Q: What surface does this 63-residue minibinder cover on its target, a CopG-family ribbon-helix-helix protein from Bacillota?

Target: MKRIQFYPSEELAIILETDAKKKGVSVSAFVTDLLNEHYGFSKKNIPNLTQLTTIVLKEVEEYLTKTEAKIQFDLNDASETYRNIEMTNGKKPSTVRASIGRSFGSKIGKEPFSNVRLSKTNDGKQNLSVNNALLYEKFKNE

Starting binder: QDEDEELDEDEEERMFDYFVDNYDNPEFKRQFRRNPRMQRKYKRVFQRAGENFDYWVEEFLKQ

Co-folded model of the target and the binder:
Amino acid sequence: MKRIQFYPSEELAIILETDAKKKGVSVSAFVTDLLNEHYGFSKKNIPNLTQLTTIVLKEVEEYLTKTEAKIQFDLNDASETYRNIEMTNGKKPSTVRASIGRSFGSKIGKEPFSNVRLSKTNDGKQNLSVNNALLYEKFKNE
Amino acid sequence: QDEDEELDEDEEERMFDYFVDNYDNPEFKRQFRRNPRMQRKYKRVFQRAGENFDYWVEEFLKQ
């Protein structure tokens, strides 16, 4: 993977930041998806990272409408689309799942995930799934 | 909390991608193995990404 830098105009930078945020992805991921589409590297009928992130976050929203408060969950619990993304790319960790995980984690405590927080033990330590990933929980405002 | 302020999302993305890009790099493996601070940072990066740090580090160091 090769790092490329460019210097967009202020107007373009604002548009890119706004649109990437709206889609739930980093600017880097958003621009990469756009450029892959432009140069014909995207595969027909296969969603790109931006599209996958949008789908997963929407599935989490729907999951939360059906989930009782204090139930612990991770993205595998909340999203069928996320569950079906392969954990590996060859022998290496998947950057796709990692990117979506970061995107969700950055959105907890904010609309539409204002009622989601990290799940912690009674001692205040972070609860982890069987796969050592962060666990989340839905909470009620009191 | 302090853990949310140590690394921003862009740095976490860069660190995770660097690990993947250097997964087969023996120099990176040597540096990783001898650097507990780097290991702690990567533990957080993997956890926040929803990825299994212990599994991937074991596989990474085994090869």
């Amino acid at each position: 993977m090769k790092r490329i830098q460019f210097y967009p105009s202020e107007e373009l930078a604002i548009i890119l930041e706004t649109d990437a945020k709206k889609k739930g992805v980093s600017v880097s991921a958003f621009v990469t998806d756009l450029l892959n589409e432009h140069y014909g590297f995207s595969k027909k009928n296969i969603p790109n990272l931006t599209q996958l992130t949008t789908i997963v976050l929407k599935e989490v929203e729907e999951y939360l409408t059906k989930t009782e408060a204090k139930i612990q969950f991770d993205l595998n619990d909340a999203s069928e689309t996320y569950r079906n993304i392969e954990m590996t790319n060859g022998k290496k960790p998947s950057t796709v799942r990692a990117s979506i995980g970061r995107s969700f984690g950055s959105k907890i405590g904010k609309e539409p995930f204002s009622n989601v927080r990290l799940s912690k033990t009674n001692d205040g330590k972070q609860n982890l799934s069987v796969n050592n990933a962060l666990l989340y929980e839905k909470f009620k405002n009191e | 909390q302090d853990e949310d302020e140590e690394l921003d999302e862009d740095e976490e993305e860069r660190m995770f991608d660097y690990f993947v890009d250097n997964y087969d790099n023996p120099e990176f493996k040597r540096q990783f193995r001898r650097n507990p601070r780097m290991q702690r940072k990567y533990k957080r990066v993997f956890q926040r990404a929803g990825e299994n740090f212990d599994y991937w580090v074991e596989e990474f160091l085994k090869q």

A: It mainly covers the target's loop around Lys92 and Pro93 and the following helix, which bears Thr95, Ala98 and Arg102. Its edges reach the target's N-terminus and the loop around Leu134. All structures and binding changes here come from computer predictions, not laboratory measurements. Each round edits the best binder so far, called the reference.

Q: What does R14T+Y23F+A49L do in round 1?

A: Predicted binding is weaker. In the reference, binder Arg14 sits near the like-charged target Arg3, Tyr23 lies against target Lys92 and Pro93, and Ala49 meets target Ala98. Leucine may crowd that last spot, but the variant has no reliable placement to show it.

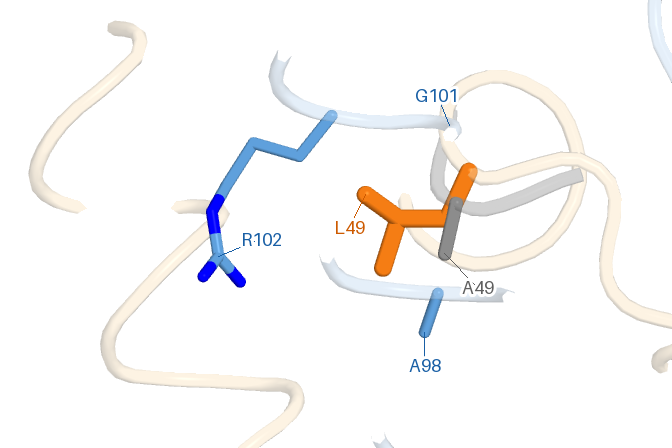
A49L is shown beside target Ala98, Gly101 and Arg102, with the old side chain gray, the new one orange and target residues blue. These views use one predicted model apiece and draw its polar contacts as dashes; some don't hold up in repeat predictions, and the text doesn't count them.

Q: And R14W+Q47L+N52T+W56V in round 2?

A: This is expected to be a weaker binder. Binder Gln47 and Asn52 originally meet target Leu134 and Asn131 respectively, while Trp56 covers the target's Pro93 loop. Valine offers less surface, though the new contacts are uncertain.

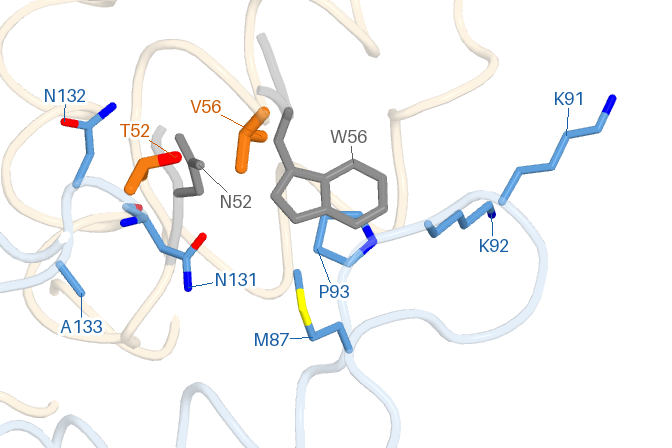
W56V+N52T is overlaid on the earlier pose, near target Lys92, Pro93 and Asn131.

Q: How does round 3, E9D+F46Y+E51I, fare?

A: It is predicted to bind more weakly, so the start remains the reference. Isoleucine cannot keep binder Glu51's salt bridge to target Arg97, while binder Glu9 and Phe46 have only glancing contacts to lose. Without a dependable pose, the cause stays open.

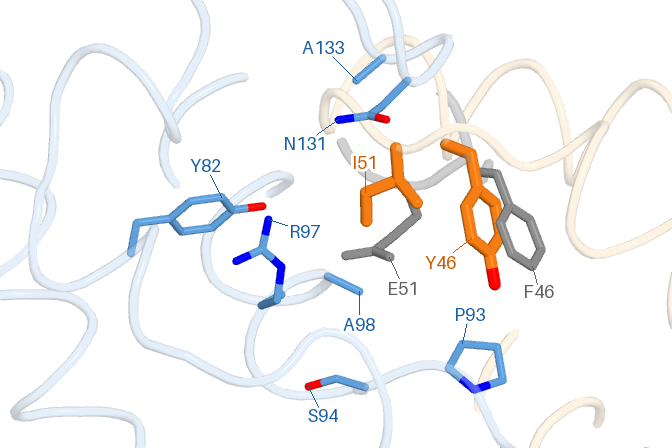
E51I+F46Y is overlaid on the earlier pose, near target Pro93, Arg97 and Ala98.

Q: Round 4 is R14E+A49S+G50N+N52P. What happens?

A: Predicted binding is stronger, and all four edits enter the reference. Binder Ser49 adds a hydrogen bond to target Arg102. Asn50 reaches where glycine cannot, hydrogen bonding to target Tyr82 and the Leu134 backbone. Binder Glu14 removes a likely repulsion from target Arg3, and Pro52 trades a hydrogen bond to target Asn131 for contact with Asn132. Better polar matching plausibly helps, but no edit is isolated.

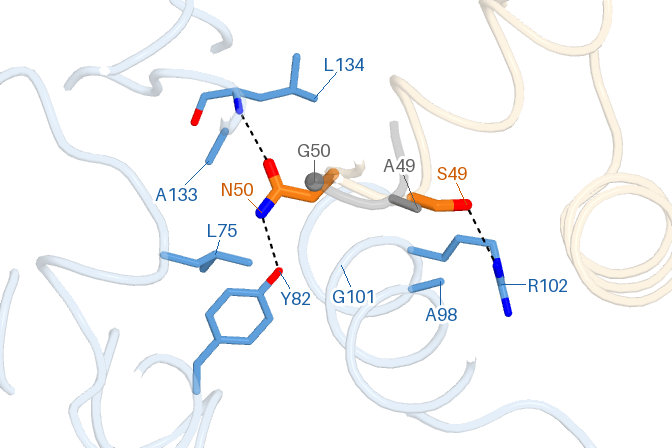
A49S+G50N is shown with target Tyr82, Arg102 and Leu134.

Q: What about E12L+F16L+N50V in round 5?

A: Predicted binding is far weaker, with no trustworthy pose. Valine lacks the hydrogen-bonding amide of binder Asn50, and leucine replaces the Phe16 ring that covers target Pro93, Thr95 and Ala98. Either loss could matter, whereas binder Glu12 only grazes target Arg102.

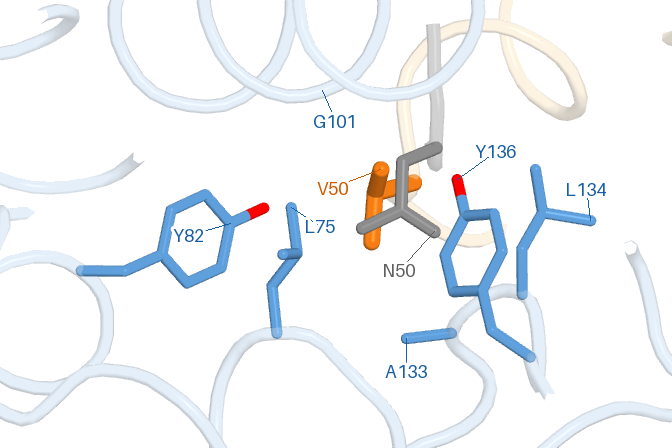
N50V is shown with target Tyr82, Ala133 and Leu134.

Q: Where does D17I+V20D+R48Q+N50Y lead in round 6?

A: To a much weaker predicted binder, in a shifted pose. Binder Tyr50 gives up asparagine's hydrogen bonds and lies against target Met87, Arg97 and Asn131. Ile17 still meets target Met1, Asp20 gains a salt bridge to target Lys92, and Gln48's backbone bonds to target Tyr82. However, binder positions 16, 20 and 23 all leave target Pro93, which may outweigh the gains.

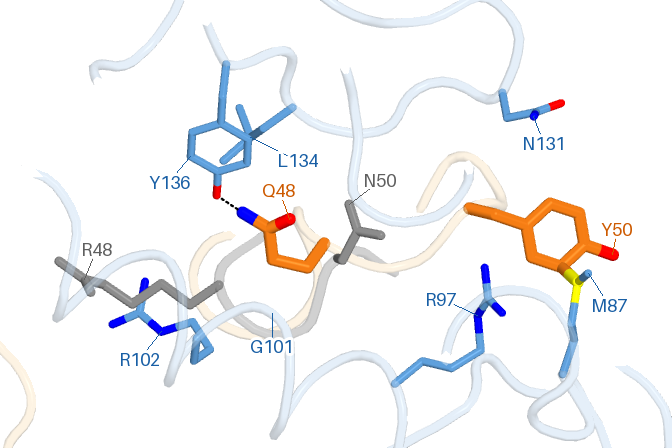
N50Y+R48Q is shown near target Met87, Arg97 and Leu134, with the old binder overlaid on the new pose.

Q: And round 7, M38L+N50W+Y55E+W56Y?

A: It is predicted to bind far more weakly. Binder Trp50 spreads over target Leu75, Tyr82, Leu134 and their neighbours but loses asparagine's hydrogen bonds. Glu55 drops tyrosine's contact with target Met87, Tyr56 bonds to that residue's backbone, and binder position 38 stays off the interface. Broader contact at one position evidently guarantees no overall gain.

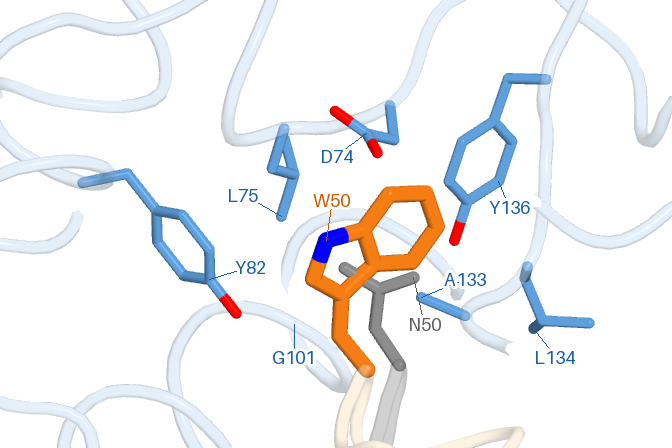
N50W is shown among target Leu75, Tyr82, Leu134 and Tyr136.

Q: What comes of E12A+E51M+W56I in round 8?

A: The design is predicted to bind more tightly and becomes the reference. Binder Glu51, by now just resting on target Ala98, gives way to a methionine touching target Met87, Pro93, Arg97 and Ala98. A flexible nonpolar chain plausibly suits that patch. Binder Ile56 keeps only target Pro93 among tryptophan's partners, Tyr23 gains contact with target Lys91, and binder position 12 remains marginal. The edits share the credit.

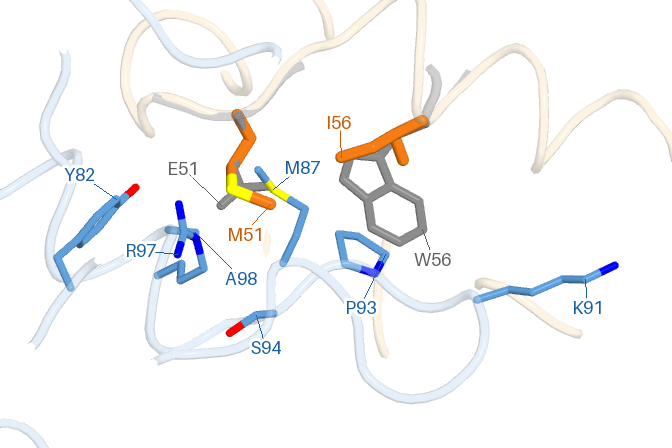
E51M+W56I is shown with target Met87, Pro93, Arg97 and Ala98.

Q: Round 9 brings E14R+N50G+I56F. What is the result?

A: Predicted binding is about the same, and the reference stays. The binder loses Asn50's hydrogen bonds and the salt bridge that Glu14 now makes with target Arg3. Meanwhile, Phe56 extends across target Met87, Thr88, Lys92 and Pro93, and binder Phe46 settles against Pro93 too. That packing may offset the polar losses, so Asn50 is not indispensable.

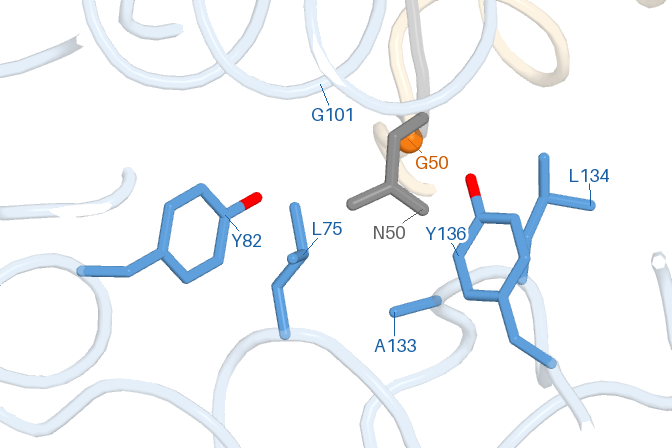
N50G is shown with target Tyr82, Gly101 and Leu134.

Q: How about D17L+V20N+D21V in round 10?

A: Expected binding is essentially unchanged, and the edits are not kept. Binder Leu17 adds contact with target Thr95, and Asn20 exchanges some of valine's packing for hydrogen bonds to target Lys92 and Pro93. Binder Asp21's bond to the target Met1 backbone and Asp24's salt bridge to target Lys92 disappear. Gains and losses seem to cancel.

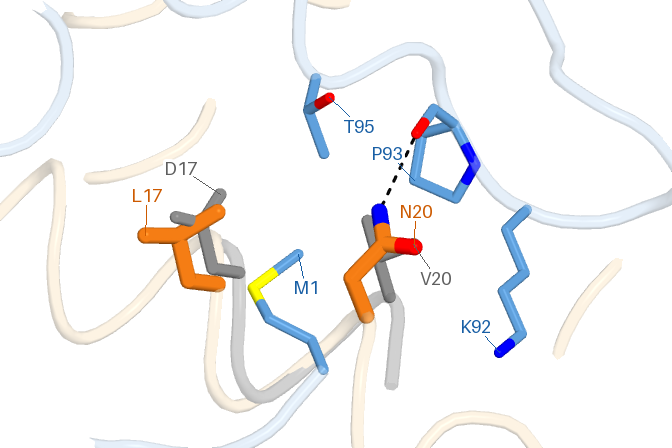
V20N+D17L is shown with target Met1, Lys92, Pro93 and Thr95.

Q: What does round 11, F16L+Y23H+R48Y+M51W, give?

A: Much weaker predicted binding. Binder Phe16, Tyr23 and Met51 all surround target Pro93 in the reference, while Arg48 only brushes the target helix. Reshaping that cluster may spoil its fit, although the variant cannot be placed reliably.

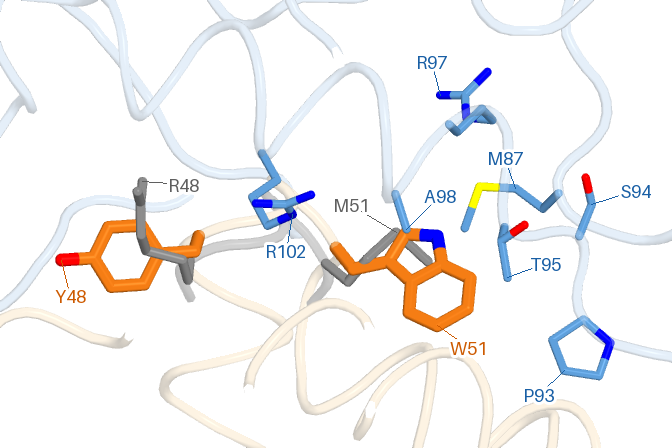
M51W+R48Y is shown with target Met87, Pro93 and Arg102.

Q: And E13H+N50T+M51Y+I56L in round 12?

A: This is expected to be a far weaker binder, and its pose is unresolved. The edits replace binder Glu13, which hydrogen bonds to target Ser26, along with binder Asn50, Met51 and Ile56. Threonine may be too short for asparagine's bonds, and tyrosine too rigid for methionine's niche.

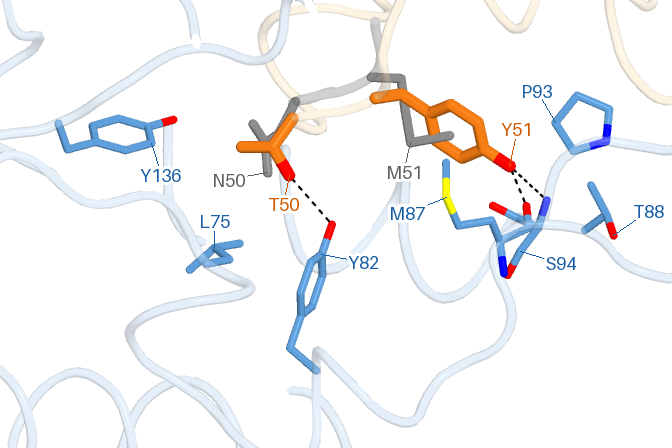
M51Y+N50T is shown with target Tyr82, Met87 and Pro93.

Q: Round 13 is D4E+D10N+V20M+R48L. How does it compare?

A: Predicted binding is far weaker. Binder Met20 keeps target Lys92 and Pro93 but loses Thr95, while the other edited positions have little contact before or after. Elsewhere, binder Phe16 and Phe19 leave target Pro93, and Glu14's salt bridge breaks. The longer side chain at 20 might disturb the seating of the binder's first helix.

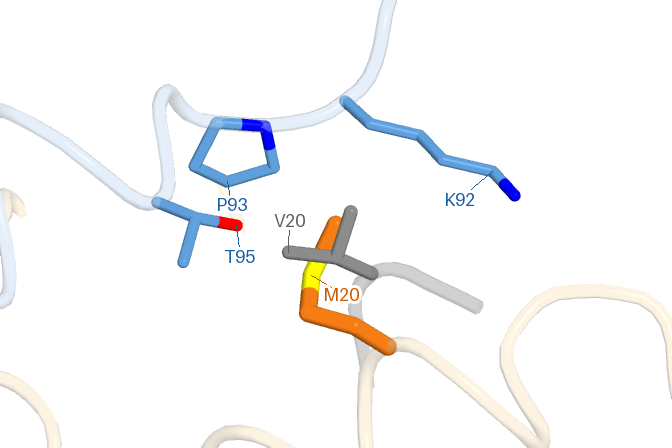
V20M is shown with target Lys92, Pro93 and Thr95.

Q: What follows from E13W+E14K+D17S in round 14?

A: The variant is predicted to bind much more weakly, with no clear placement. It replaces acidic binder residues that meet target Ser26, Arg102, Arg3 and Met1. Losing negative charge near those arginines, and putting lysine opposite Arg3, is a plausible cause.

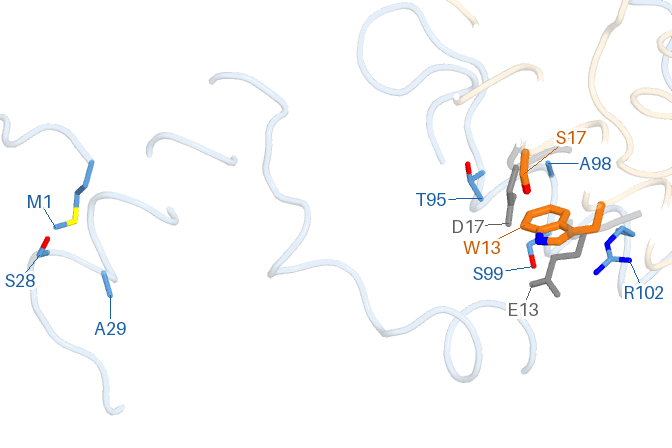
E13W+D17S is shown with target Met1, Thr95 and Arg102.

Q: And round 15, E14R+S49A+N50G+M51Q?

A: Binding is expected to be far weaker. The salt bridge to target Arg3 goes, as do the hydrogen bonds from binder positions 49 and 50, and Gln51 retains only target Ala98. Round 9 tolerates E14R+N50G alongside I56F, so the difference may lie in losing binder Ser49 and Met51, in lacking Phe56, or both.

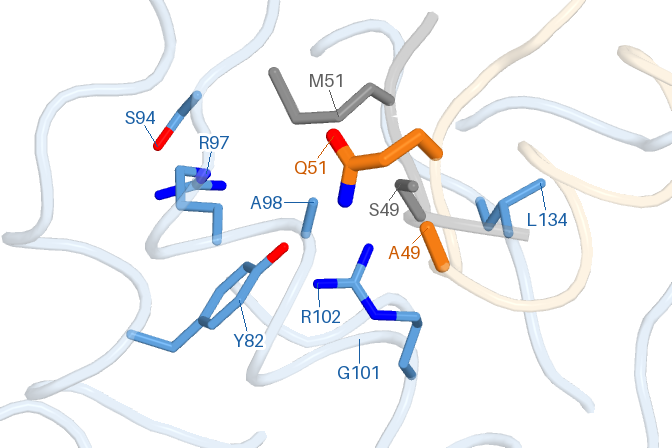
M51Q+S49A is shown with target Arg97, Ala98 and Arg102.

Q: What does M15A+K41Y+V57I+E58I do in round 16?

A: It gives a stronger predicted binder, which becomes the reference. None of these positions consistently touches the target, before or after. Elsewhere, binder Glu9 gains contact with target Arg102, and binder Arg48 hydrogen bonds to target Ser106 and the Arg102 backbone. The binder's helices may settle differently, but direct contacts do not explain the edits' effect.

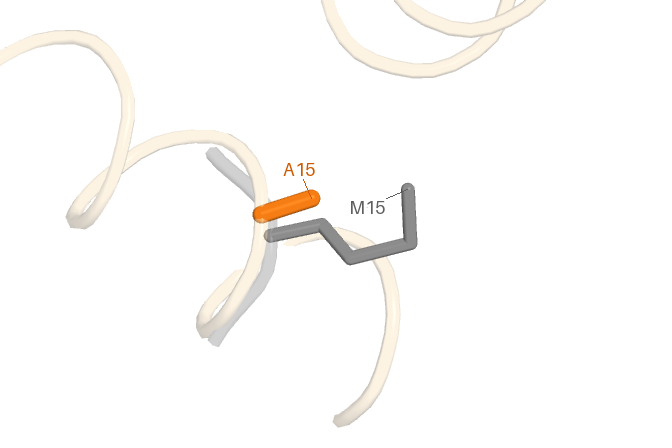
M15A is shown with no target residue close enough to draw.

Q: How does F16P+D17E+V20I+D24A fare in round 17?

A: Predicted binding is much weaker, and no dependable pose emerges. Proline removes binder Phe16's ring and probably distorts its helix, while alanine cannot keep Asp24's salt bridge to target Lys92. The milder edits, facing target Met1 and Pro93, cannot be judged separately.

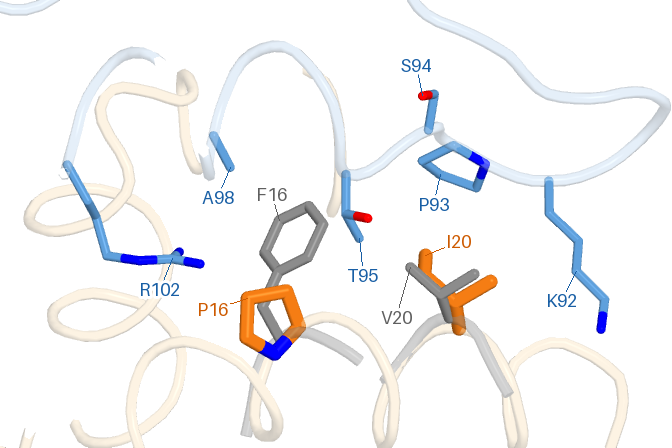
V20I+F16P is shown with target Lys92, Pro93, Thr95 and Ala98.

Q: What about V20A+F46L+R48Q+S49W in round 18?

A: It is predicted to bind far more weakly. Binder Val20 and Phe46, both against target Pro93, shrink, and the hydrogen-bonding Arg48 and Ser49 are replaced. Tryptophan may not fit beside target Ala98 and Arg102, though the new contacts are unknown.

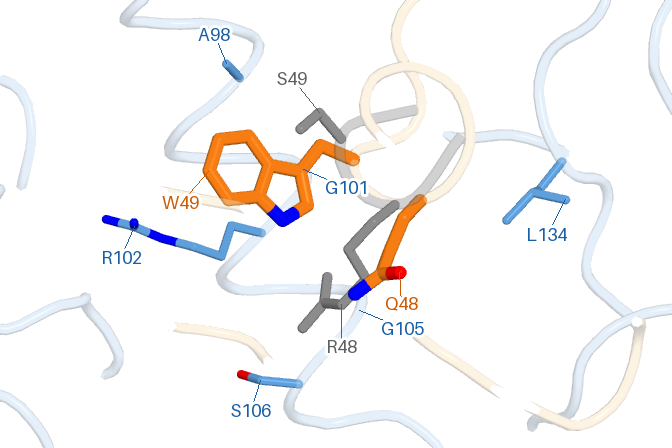
S49W+R48Q is shown with target Ala98, Arg102 and Ser106.

Q: And Q47V+R48E+S49I in round 19?

A: A much weaker binder is expected, with an uncertain pose. Binder Gln47 only skims the target, so likelier causes are losing Arg48's hydrogen bonds and putting a branched nonpolar side chain where Ser49 bonds to target Arg102.

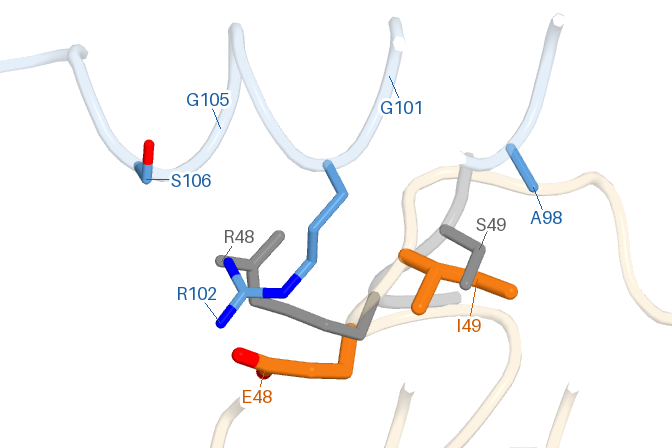
S49I+R48E is shown with target Ala98, Gly101, Arg102 and Ser106.

Q: Which design is best overall?

A: The round 16 design, which carries the edits of rounds 4, 8 and 16. It is predicted to bind far more tightly than the start, and its interface is modelled with confidence.

Final binder: QDEDEELDEDEAEEAFDYFVDNYDNPEFKRQFRRNPRMQRYYKRVFQRSNMPFDYIIIEFLKQ

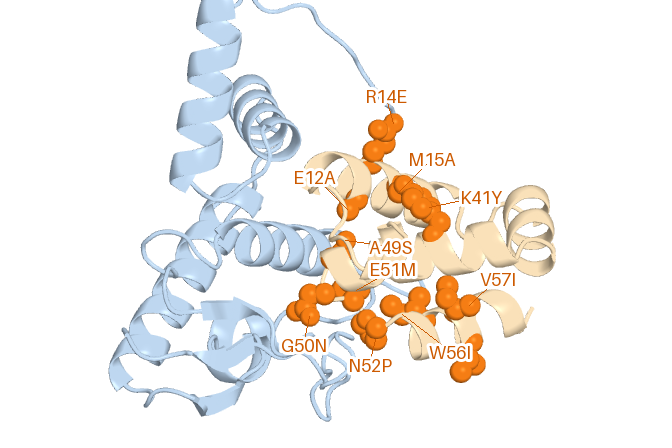
The whole final complex is shown with the target pale blue, the binder pale orange and side chains that differ from the start as orange spheres.

Q: So what does this target want from a binder?

A: The predictions favor a nonpolar and aromatic cradle around target Pro93, built from binder Phe16, Phe19, Val20, Tyr23, Phe46, Met51 and Ile56. Flexible methionine appears to suit position 51, while Phe56 and Asn20 are tolerated in the combinations tried.

Around that core, they favor matched polar groups. Binder Glu9, Glu13, Glu14 and Asp24 present acids to target Arg102, Arg3 and Lys92. Binder Arg48 and the small Ser49 hydrogen bond to the target helix, and Asn50 bonds to target Tyr82 and the Leu134 backbone.

They disfavor designs with bulky residues at binder position 49, aromatic rings at 50 or 51, or replacements for Phe16 or Arg48. Because every round combines edits, these preferences are inferences from patterns across the rounds.